# Changing a minibinder against a TlpA family reductase

Our target is a bacterial TlpA family protein disulfide reductase.

Target sequence: MKRVANGVLKKLLTCCILTVLLRGTSMPAQSCSTESDPATRTKVGTQMPAFTVTDSDGKTFSLKSQRGKVVVLNFWATWCGPCKYEIPRLEKEIWQRYKSDPNFVMMAIAREQTDKEIVPFQKSSHFSYPIASDPKRSTYGLFAESGIPRSYVVDGDGKILFQTVGYCEGDFDHMKAEIEQALQKPHK

Starting binder: QDIEEVKYTLTKISDDKYIAEIKIKYKDGSIKYMAYPNATKEEIVKFLEERGLLEVAKEVEKVQ

The two are predicted to dock like this:
Amino acid sequence: MKRVANGVLKKLLTCCILTVLLRGTSMPAQSCSTESDPATRTKVGTQMPAFTVTDSDGKTFSLKSQRGKVVVLNFWATWCGPCKYEIPRLEKEIWQRYKSDPNFVMMAIAREQTDKEIVPFQKSSHFSYPIASDPKRSTYGLFAESGIPRSYVVDGDGKILFQTVGYCEGDFDHMKAEIEQALQKPHK
Amino acid sequence: QDIEEVKYTLTKISDDKYIAEIKIKYKDGSIKYMAYPNATKEEIVKFLEERGLLEVAKEVEKVQ
């Protein structure tokens, strides 16, 4: 009968040393984005696929009619946990900031869902940026095979300035910087 | 980009389809969250293998 609890020296070592070794107090905003996602069909620097959707208010949104404007697209779904991390930031840091700028448009497109699903969700989740359904994936499929959330920033010429798959805080901060820069630069 | 850890949650939606939610922690401390709807185990395994996550892919293959 020997429970060898030689824990006294190890307790002191574990308690004092490993939890407080902070050399730097700040880390820069870190990006996890790569463009090497195999499911992505689009590339930064190329023309965004043309599409038309009907938003939840019955208004037609066509990418072609948005020439001269900075366009932000978001692909999401109501059941998507990672998408829900993005919603408050999309609302506060992008939509509320830029919704009154005549050179800014935003559309969040719900893949494989209908207005019956997304309209009640928007209401209960208290966000106000424009949403559209894509029940057959006909719009989403132009951009990717799978994976959400996805975000795009497109310039006034229809060129993709930024794209990402998934949610990462650093990628979101880069998207914000892309939008701000695109809105401040003269359209050429 | 060097991956430190991957966690996943599979939610079964039909006989062979899942919603996969994936959390990737990178060695630089950054974290990416993503979801794959209507995915088969085979599609999820392929995603993991393409990123060099072979041990996690083998775990997913065993999920009933």
């Amino acid at each position: 009968m020997k429970r060898v609890a030689n824990g006294v020296l190890k307790k002191l070592l574990t308690c004092c040393i490993l939890t407080v070794l902070l050399r730097g107090t700040s880390m820069p905003a870190q990006s996890c984005s790569t463009e090497s996602d195999p499911a992505t069909r689009t590339k930064v620097g190329t023309q965004m696929p043309a599409f038309t959707v009907t938003d939840s208010d019955g208004k037609t949104f066509s990418l072609k009619s948005q020439r001269g404007k900075v366009v932000v697209l978001n692909f999401w779904a109501t059941w998507c946990g990672p998408c829900k991390y993005e919603i408050p930031r999309l609302e506060k840091e992008i939509w509320q900031r830029y919704k009154s700028d005549p050179n800014f448009v935003m559309m969040a497109i719900a893949r494989e869902q209908t207005d019956k699903e997304i309209v009640p969700f928007q209401k209960s989740s208290h966000f106000s940026y424009p949403i559209a359904s894509d029940p057959k994936r006909s719009t989403y499929g132009l951009f990717a095979e799978s994976g959400i959330p996805r975000s795009y920033v497109v310039d006034g010429d229809g060129k993709i300035l930024f794209q990402t798959v998934g949610y990462c805080e650093g990628d979101f901060d880069h998207m914000k910087a892309e939008i701000e820069q695109a809105l401040q630069k003269p359209h050429k | 980009q060097d991956i430190e850890e991957v966690k996943y949650t599979l939610t079964k939606i039909s006989d062979d389809k899942y919603i996969a939610e994936i959390k990737i922690k990178y060695k630089d401390g950054s974290i990416k969250y993503m979801a794959y709807p209507n995915a088969t185990k085979e599609e999820i395994v392929k995603f993991l293998e393409e990123r060099g996550l072979l041990e996690v892919a083998k775990e997913v293959e065993k999920v009933q």

Every structure and every shift in binding we discuss comes from computation, not measurement.

## 1. S30A

We begin on the binder's third strand, where Ser30 rests against the target's Gln30 and Cys32, its backbone hydrogen-bonded to Gln30. Alanine is predicted to boost binding, so this design becomes the parent, the one we build on. Ala30 keeps both neighbours without the hydrogen bond; perhaps a methyl group is easier to bury here than a hydroxyl.

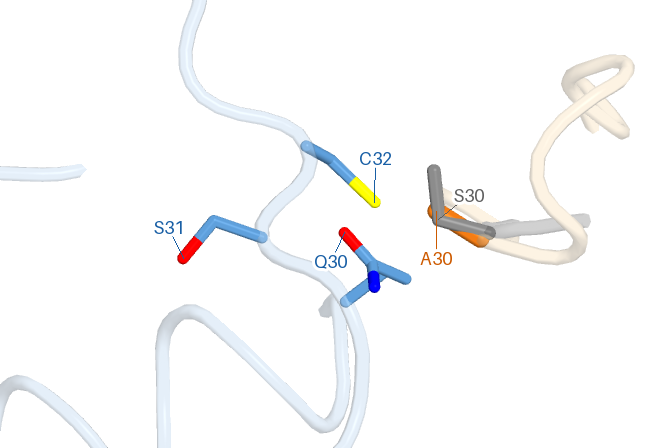
S30A, with the old side chain gray, the new one orange, and target Gln30, Ser31 and Cys32 blue. In every panel, a dashed line is a polar contact in that particular model; the description keeps to bonds found in a majority of the models.

## 2. Q1E/A30E

Glutamates now replace Gln1, which touches target Ser31 and Cys32, and our new Ala30. The pair is predicted to impair binding. The binder shifts, Glu1 only grazes target Lys11, and Glu30 trades target Gln30 for a hydrogen bond to Gly170's backbone. Either change could be responsible.

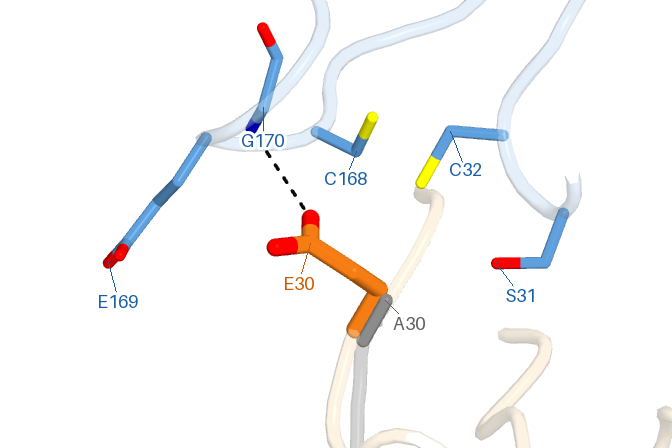
A30E near target Cys32 and Gly170, with the parent overlaid on the new pose.

## 3. A30L

What about leucine where Ala30 meets target Gln30 and Cys32? It is predicted to diminish binding. Leu30 retains those contacts and adds target Ser31, so lost contacts are no explanation; the site may favor something smaller.

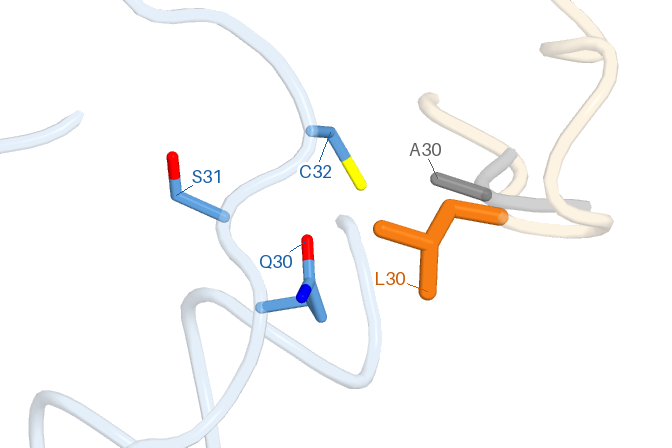
A30L beside target Gln30, Ser31 and Cys32.

## 4. I31P/K32R

Along the same strand, Ile31 brushes target Cys32 and Tyr167 through Glu169, while Lys32 leans on Cys32. Together, proline and arginine are predicted to impair binding. The pose moves, and Arg32 hydrogen-bonds to the target backbone at Ser33 and Val165 and pairs with Asp171. Proline may distort the strand, though we cannot isolate its effect.

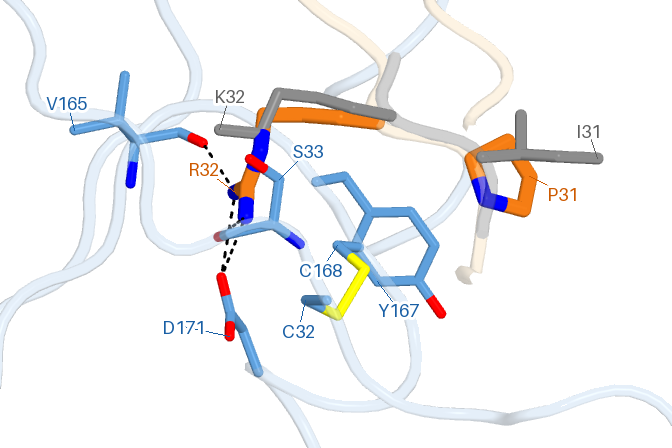
I31P/K32R near target Cys32, Val165 and Asp171, with the parent overlaid on the new pose.

## 5. A35D

Ala35, also on the third strand, sits against target Pro82 and makes a backbone hydrogen bond with Ile148. Aspartate here is predicted to diminish binding sharply. Asp35 bonds to target Gly81's backbone, but the binder shifts: its Glu21 lets go of Gly81 and Pro82, and its Tyr33 loses packing against target Tyr167. A carboxylate probably fits poorly in such close quarters.

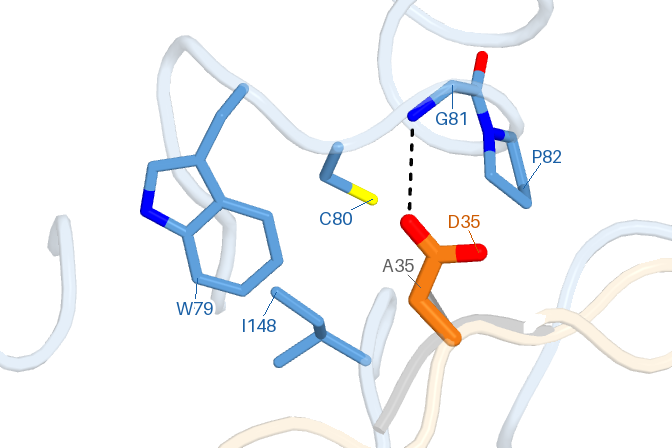
A35D among target Cys80, Gly81, Pro82 and Ile148.

## 6. A30W

This step puts tryptophan in place of Ala30, beside target Gln30 and Cys32. It is predicted to impair binding severely. The ring reaches target Cys168 through Gly170, while the pose shifts and binder Lys32 and Tyr33 lose packing contacts. The bulk seems to unsettle the strand.

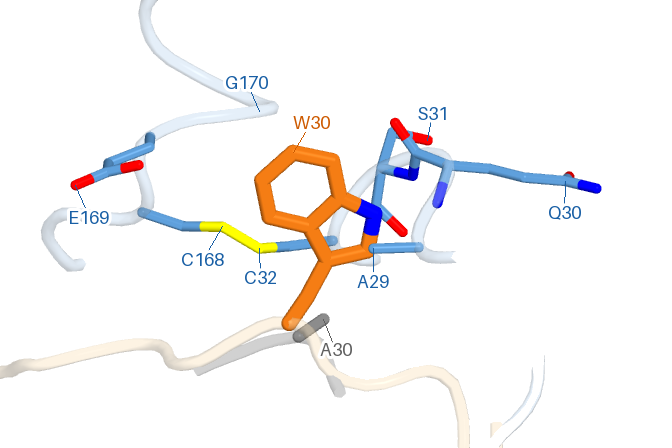
A30W near target Gln30, Cys32 and Cys168, with the parent overlaid on the new pose.

## 7. I19K

On the second strand, Ile19 lies against target Trp79. Changing it to lysine is predicted to diminish binding greatly. No reliable arrangement of the complex emerges, so we can only infer that a charged residue is a poor substitute for that hydrophobic contact.

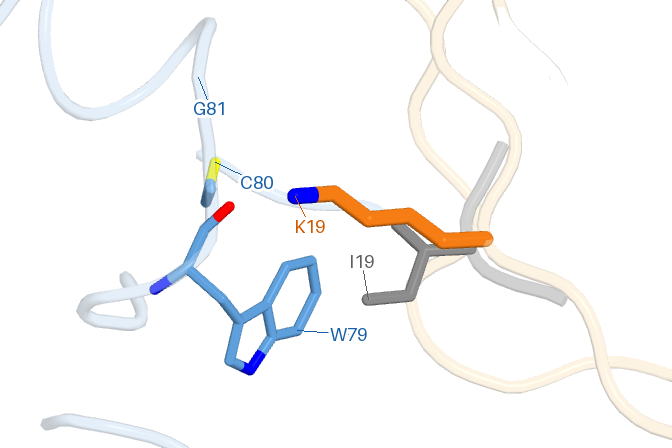
I19K laid onto the parent's pose, near target Trp79.

## 8. I31Y

Next, tyrosine replaces Ile31, which only skims target Cys32 and Tyr167 through Glu169. This is predicted to impair binding strongly. The pose shifts, yet Tyr31 makes the same faint contacts, which leaves the loss unexplained.

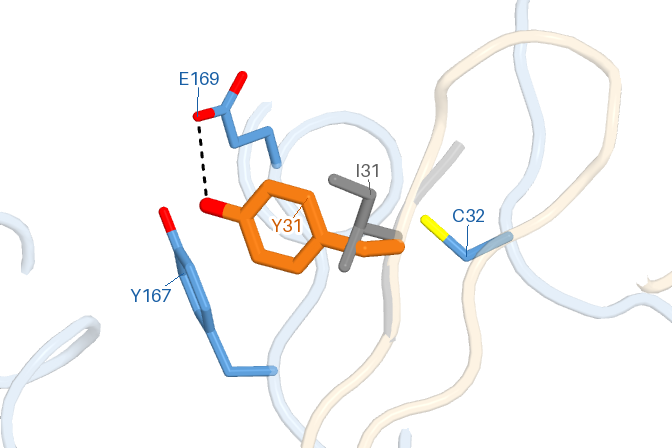
I31Y beside target Cys32, Tyr167 and Glu169.

## 9. A30F

We return to Ala30 and its target neighbours, Gln30 and Cys32. Phenylalanine is predicted to diminish binding markedly. Phe30 exchanges Gln30 for target Cys168, and binder Lys32 gains a salt bridge to target Asp171. Size again seems to outweigh new contacts.

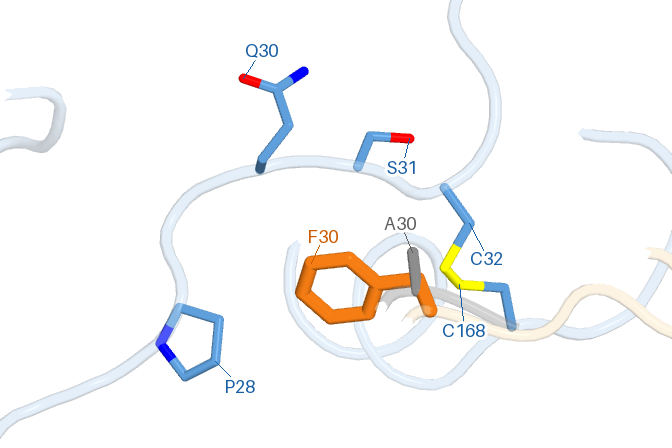
A30F beside target Gln30, Cys32 and Cys168.

## 10. A35D/P37E

Here acids replace both Ala35, beside target Pro82, and Pro37, further along against target Trp79 and Arg111. The combination is predicted to impair binding heavily. Glu37 forms a salt bridge with Arg111, but binder Glu21 and Tyr33 lose the same contacts as in step 5. Aspartate alone could account for the damage.

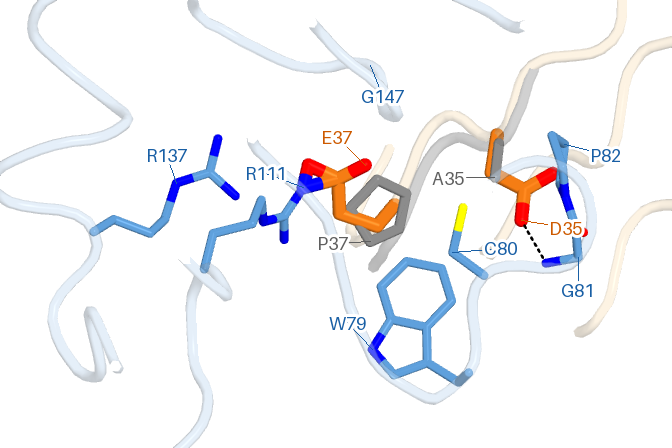
A35D/P37E near target Trp79, Pro82 and Arg111.

## 11. K12Q/K32R

Lys12, on the first strand, has no lasting target contact; Lys32 touches target Cys32. Glutamine and arginine together are predicted to improve binding, and both join Ala30 in the parent. Gln12 finds no steady partner in this model, while Arg32 hydrogen-bonds to the backbones of target Cys32 and Val165. Arginine's versatile hydrogen-bond donors may help, but neither change is tested alone, and with proline in step 4 it was not enough.

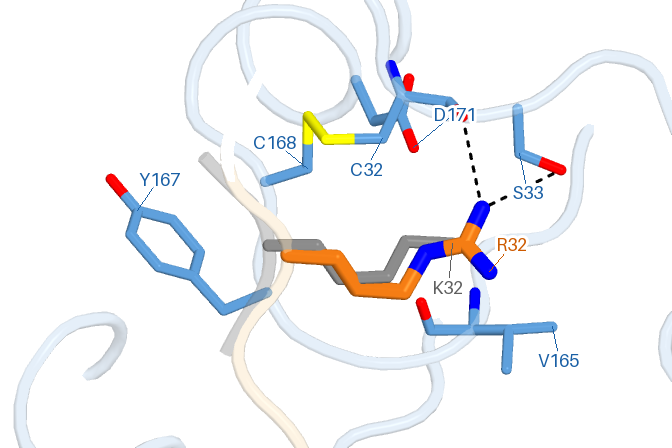
K32R beside target Cys32 and Val165.

## 12. A30V/A35R

Now valine replaces Ala30, by target Gln30 and Cys32, and arginine replaces Ala35, by target Cys80 and Pro82. These changes are predicted to diminish binding drastically. The binder cannot be placed with confidence. Crowding by Arg35 is plausible, though valine may contribute.

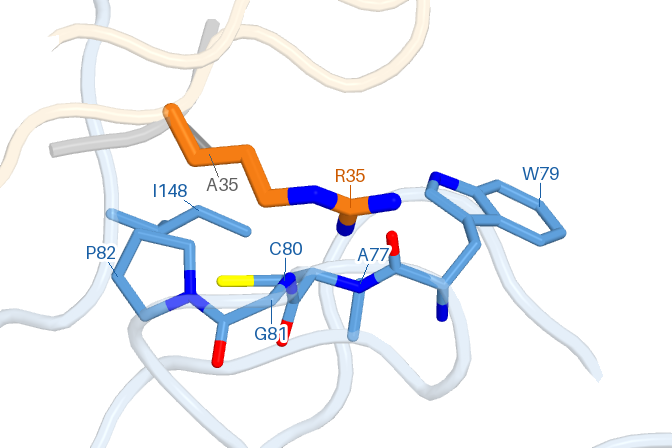
A35R laid onto the parent's pose, near target Cys80, Pro82 and Ile148.

## 13. A30M

Methionine offers a flexible chain where Ala30 touches target Gln30 and Cys32. It is predicted to impair binding greatly. Met30 leaves Gln30 for target Cys168 and Glu169, and binder Gln1 loses its hold on target Ser31 and Cys32. Flexibility apparently does not make up for length.

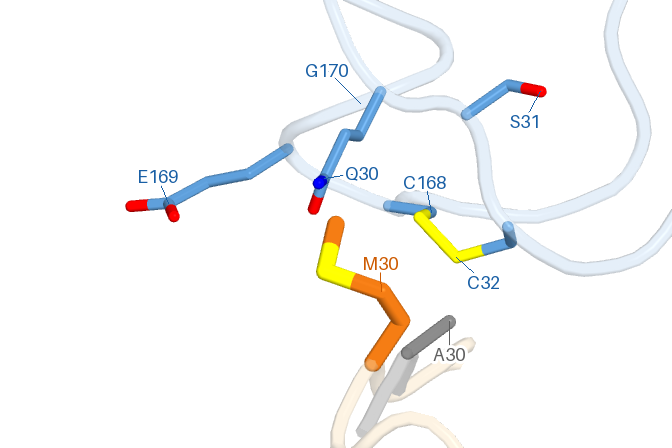
A30M near target Cys32, Cys168 and Glu169.

## 14. A35S

Serine adds just a hydroxyl to Ala35, which nestles against target Cys80 and Pro82. The change is predicted to diminish binding. The contacts stay the same and offer no explanation, although burying a polar group may carry a cost.

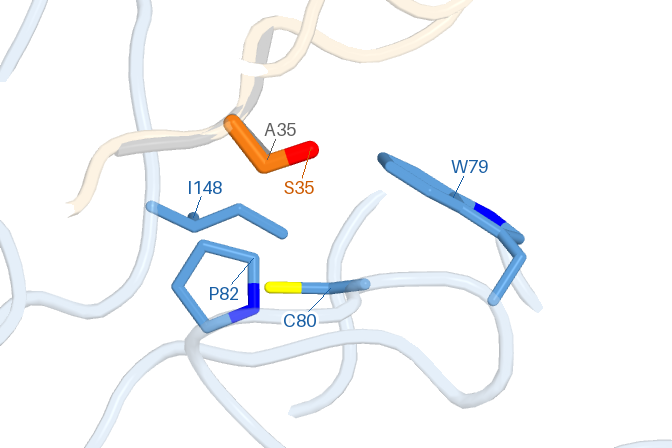
A35S among target Cys80, Pro82 and Ile148.

## 15. A30F/A35P

Phenylalanine replaces Ala30, beside target Gln30 and Cys32, while proline replaces Ala35, the backbone partner of target Ile148. Together they are predicted to impair binding severely, and no trustworthy pose results. Phenylalanine was already costly alone, and proline lacks the amide hydrogen that backbone pairing may require.

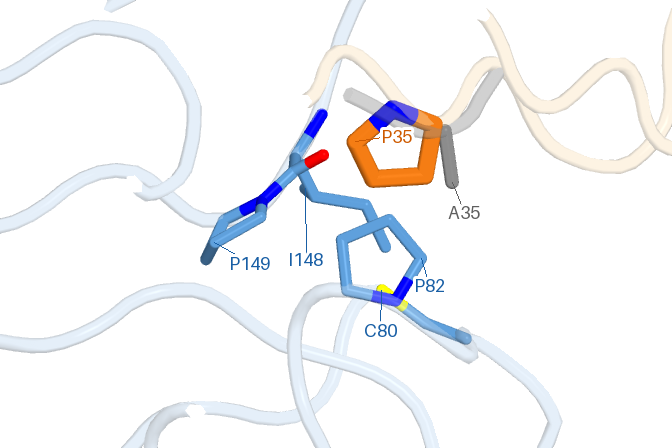
A35P laid onto the parent's pose, near target Pro82 and Ile148.

## 16. P37T

Consider threonine for Pro37, which rests on target Trp79 and Arg111. It is predicted to diminish binding. Thr37 keeps Trp79 but loses Arg111, suggesting that contact with this arginine matters.

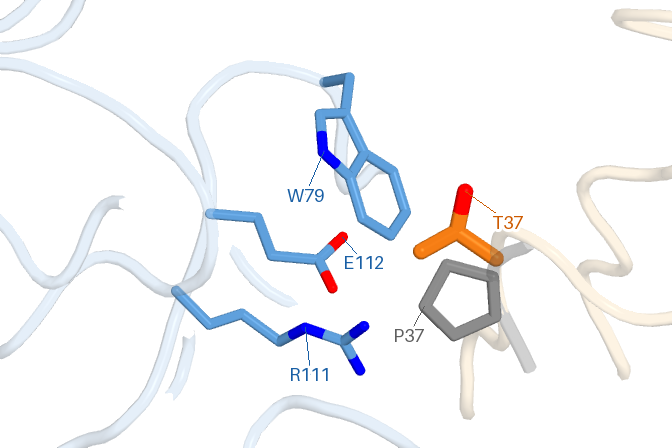
P37T near target Trp79 and Arg111, with the parent overlaid on the new pose.

## 17. P37G

Glycine removes the Pro37 ring that meets target Trp79 and Arg111. This is predicted to boost binding, and we keep it. Gly37's backbone hydrogen-bonds to Arg111, and binder Lys46 gains a salt bridge with target Glu145, although binder Glu50 also comes near that like charge. Glycine's freedom may permit a backbone shape that proline and threonine disfavor.

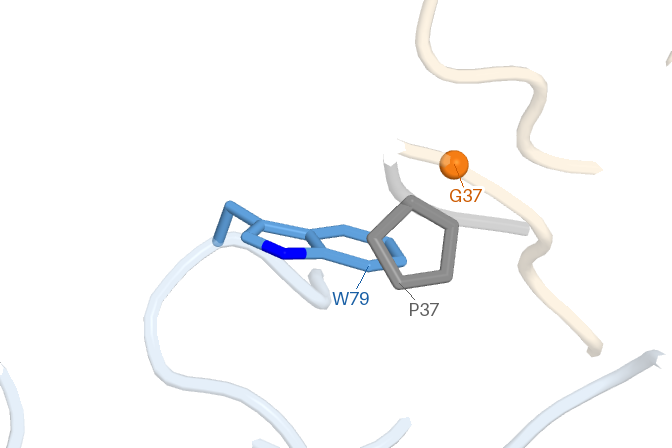
P37G near target Trp79, with the parent overlaid on the new pose.

## What this target wants

Our best design carries K12Q/S30A/K32R/P37G, which together are predicted to improve binding greatly over the start.

Final sequence: QDIEEVKYTLTQISDDKYIAEIKIKYKDGAIRYMAYGNATKEEIVKFLEERGLLEVAKEVEKVQ

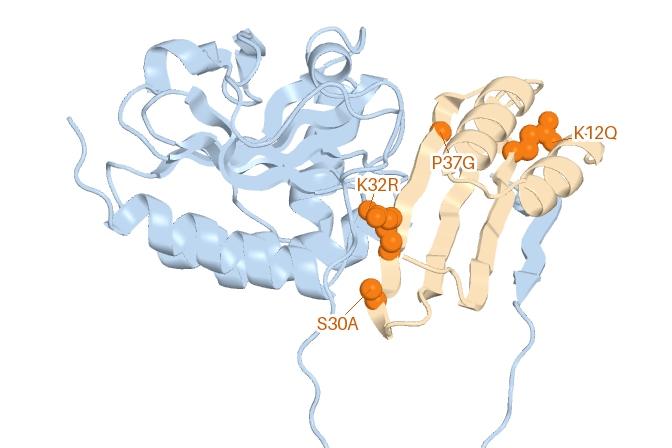
The final complex, with the target pale blue, the binder pale orange and the changed side chains as orange spheres.

The predictions favor an interface built on backbone pairing. On the binder's third strand, Tyr33 pairs with target Tyr167 and Ala35 with target Ile148, while Tyr33 also lies against target Pro82 and Tyr85. In the final model, the first strand also pairs along the target's Lys2 to Lys11, and the helix's Lys46 and Arg51 form salt bridges with target Glu145 and Asp37, though our steps hardly probe these features.

For binder side chains, the predictions favor alanine at 30 and 35, glycine at 37, hydrophobic isoleucine at 19 against target Trp79, and isoleucine retained at 31. Arginine at 32 is favored in company with glutamine at 12. They disfavor bulk at 30, polarity or charge at 35, lysine at 19, tyrosine at 31 and threonine at 37, and probably new prolines within the third strand. Above all, they favor small residues where that strand approaches the target, even when larger ones would touch more of it.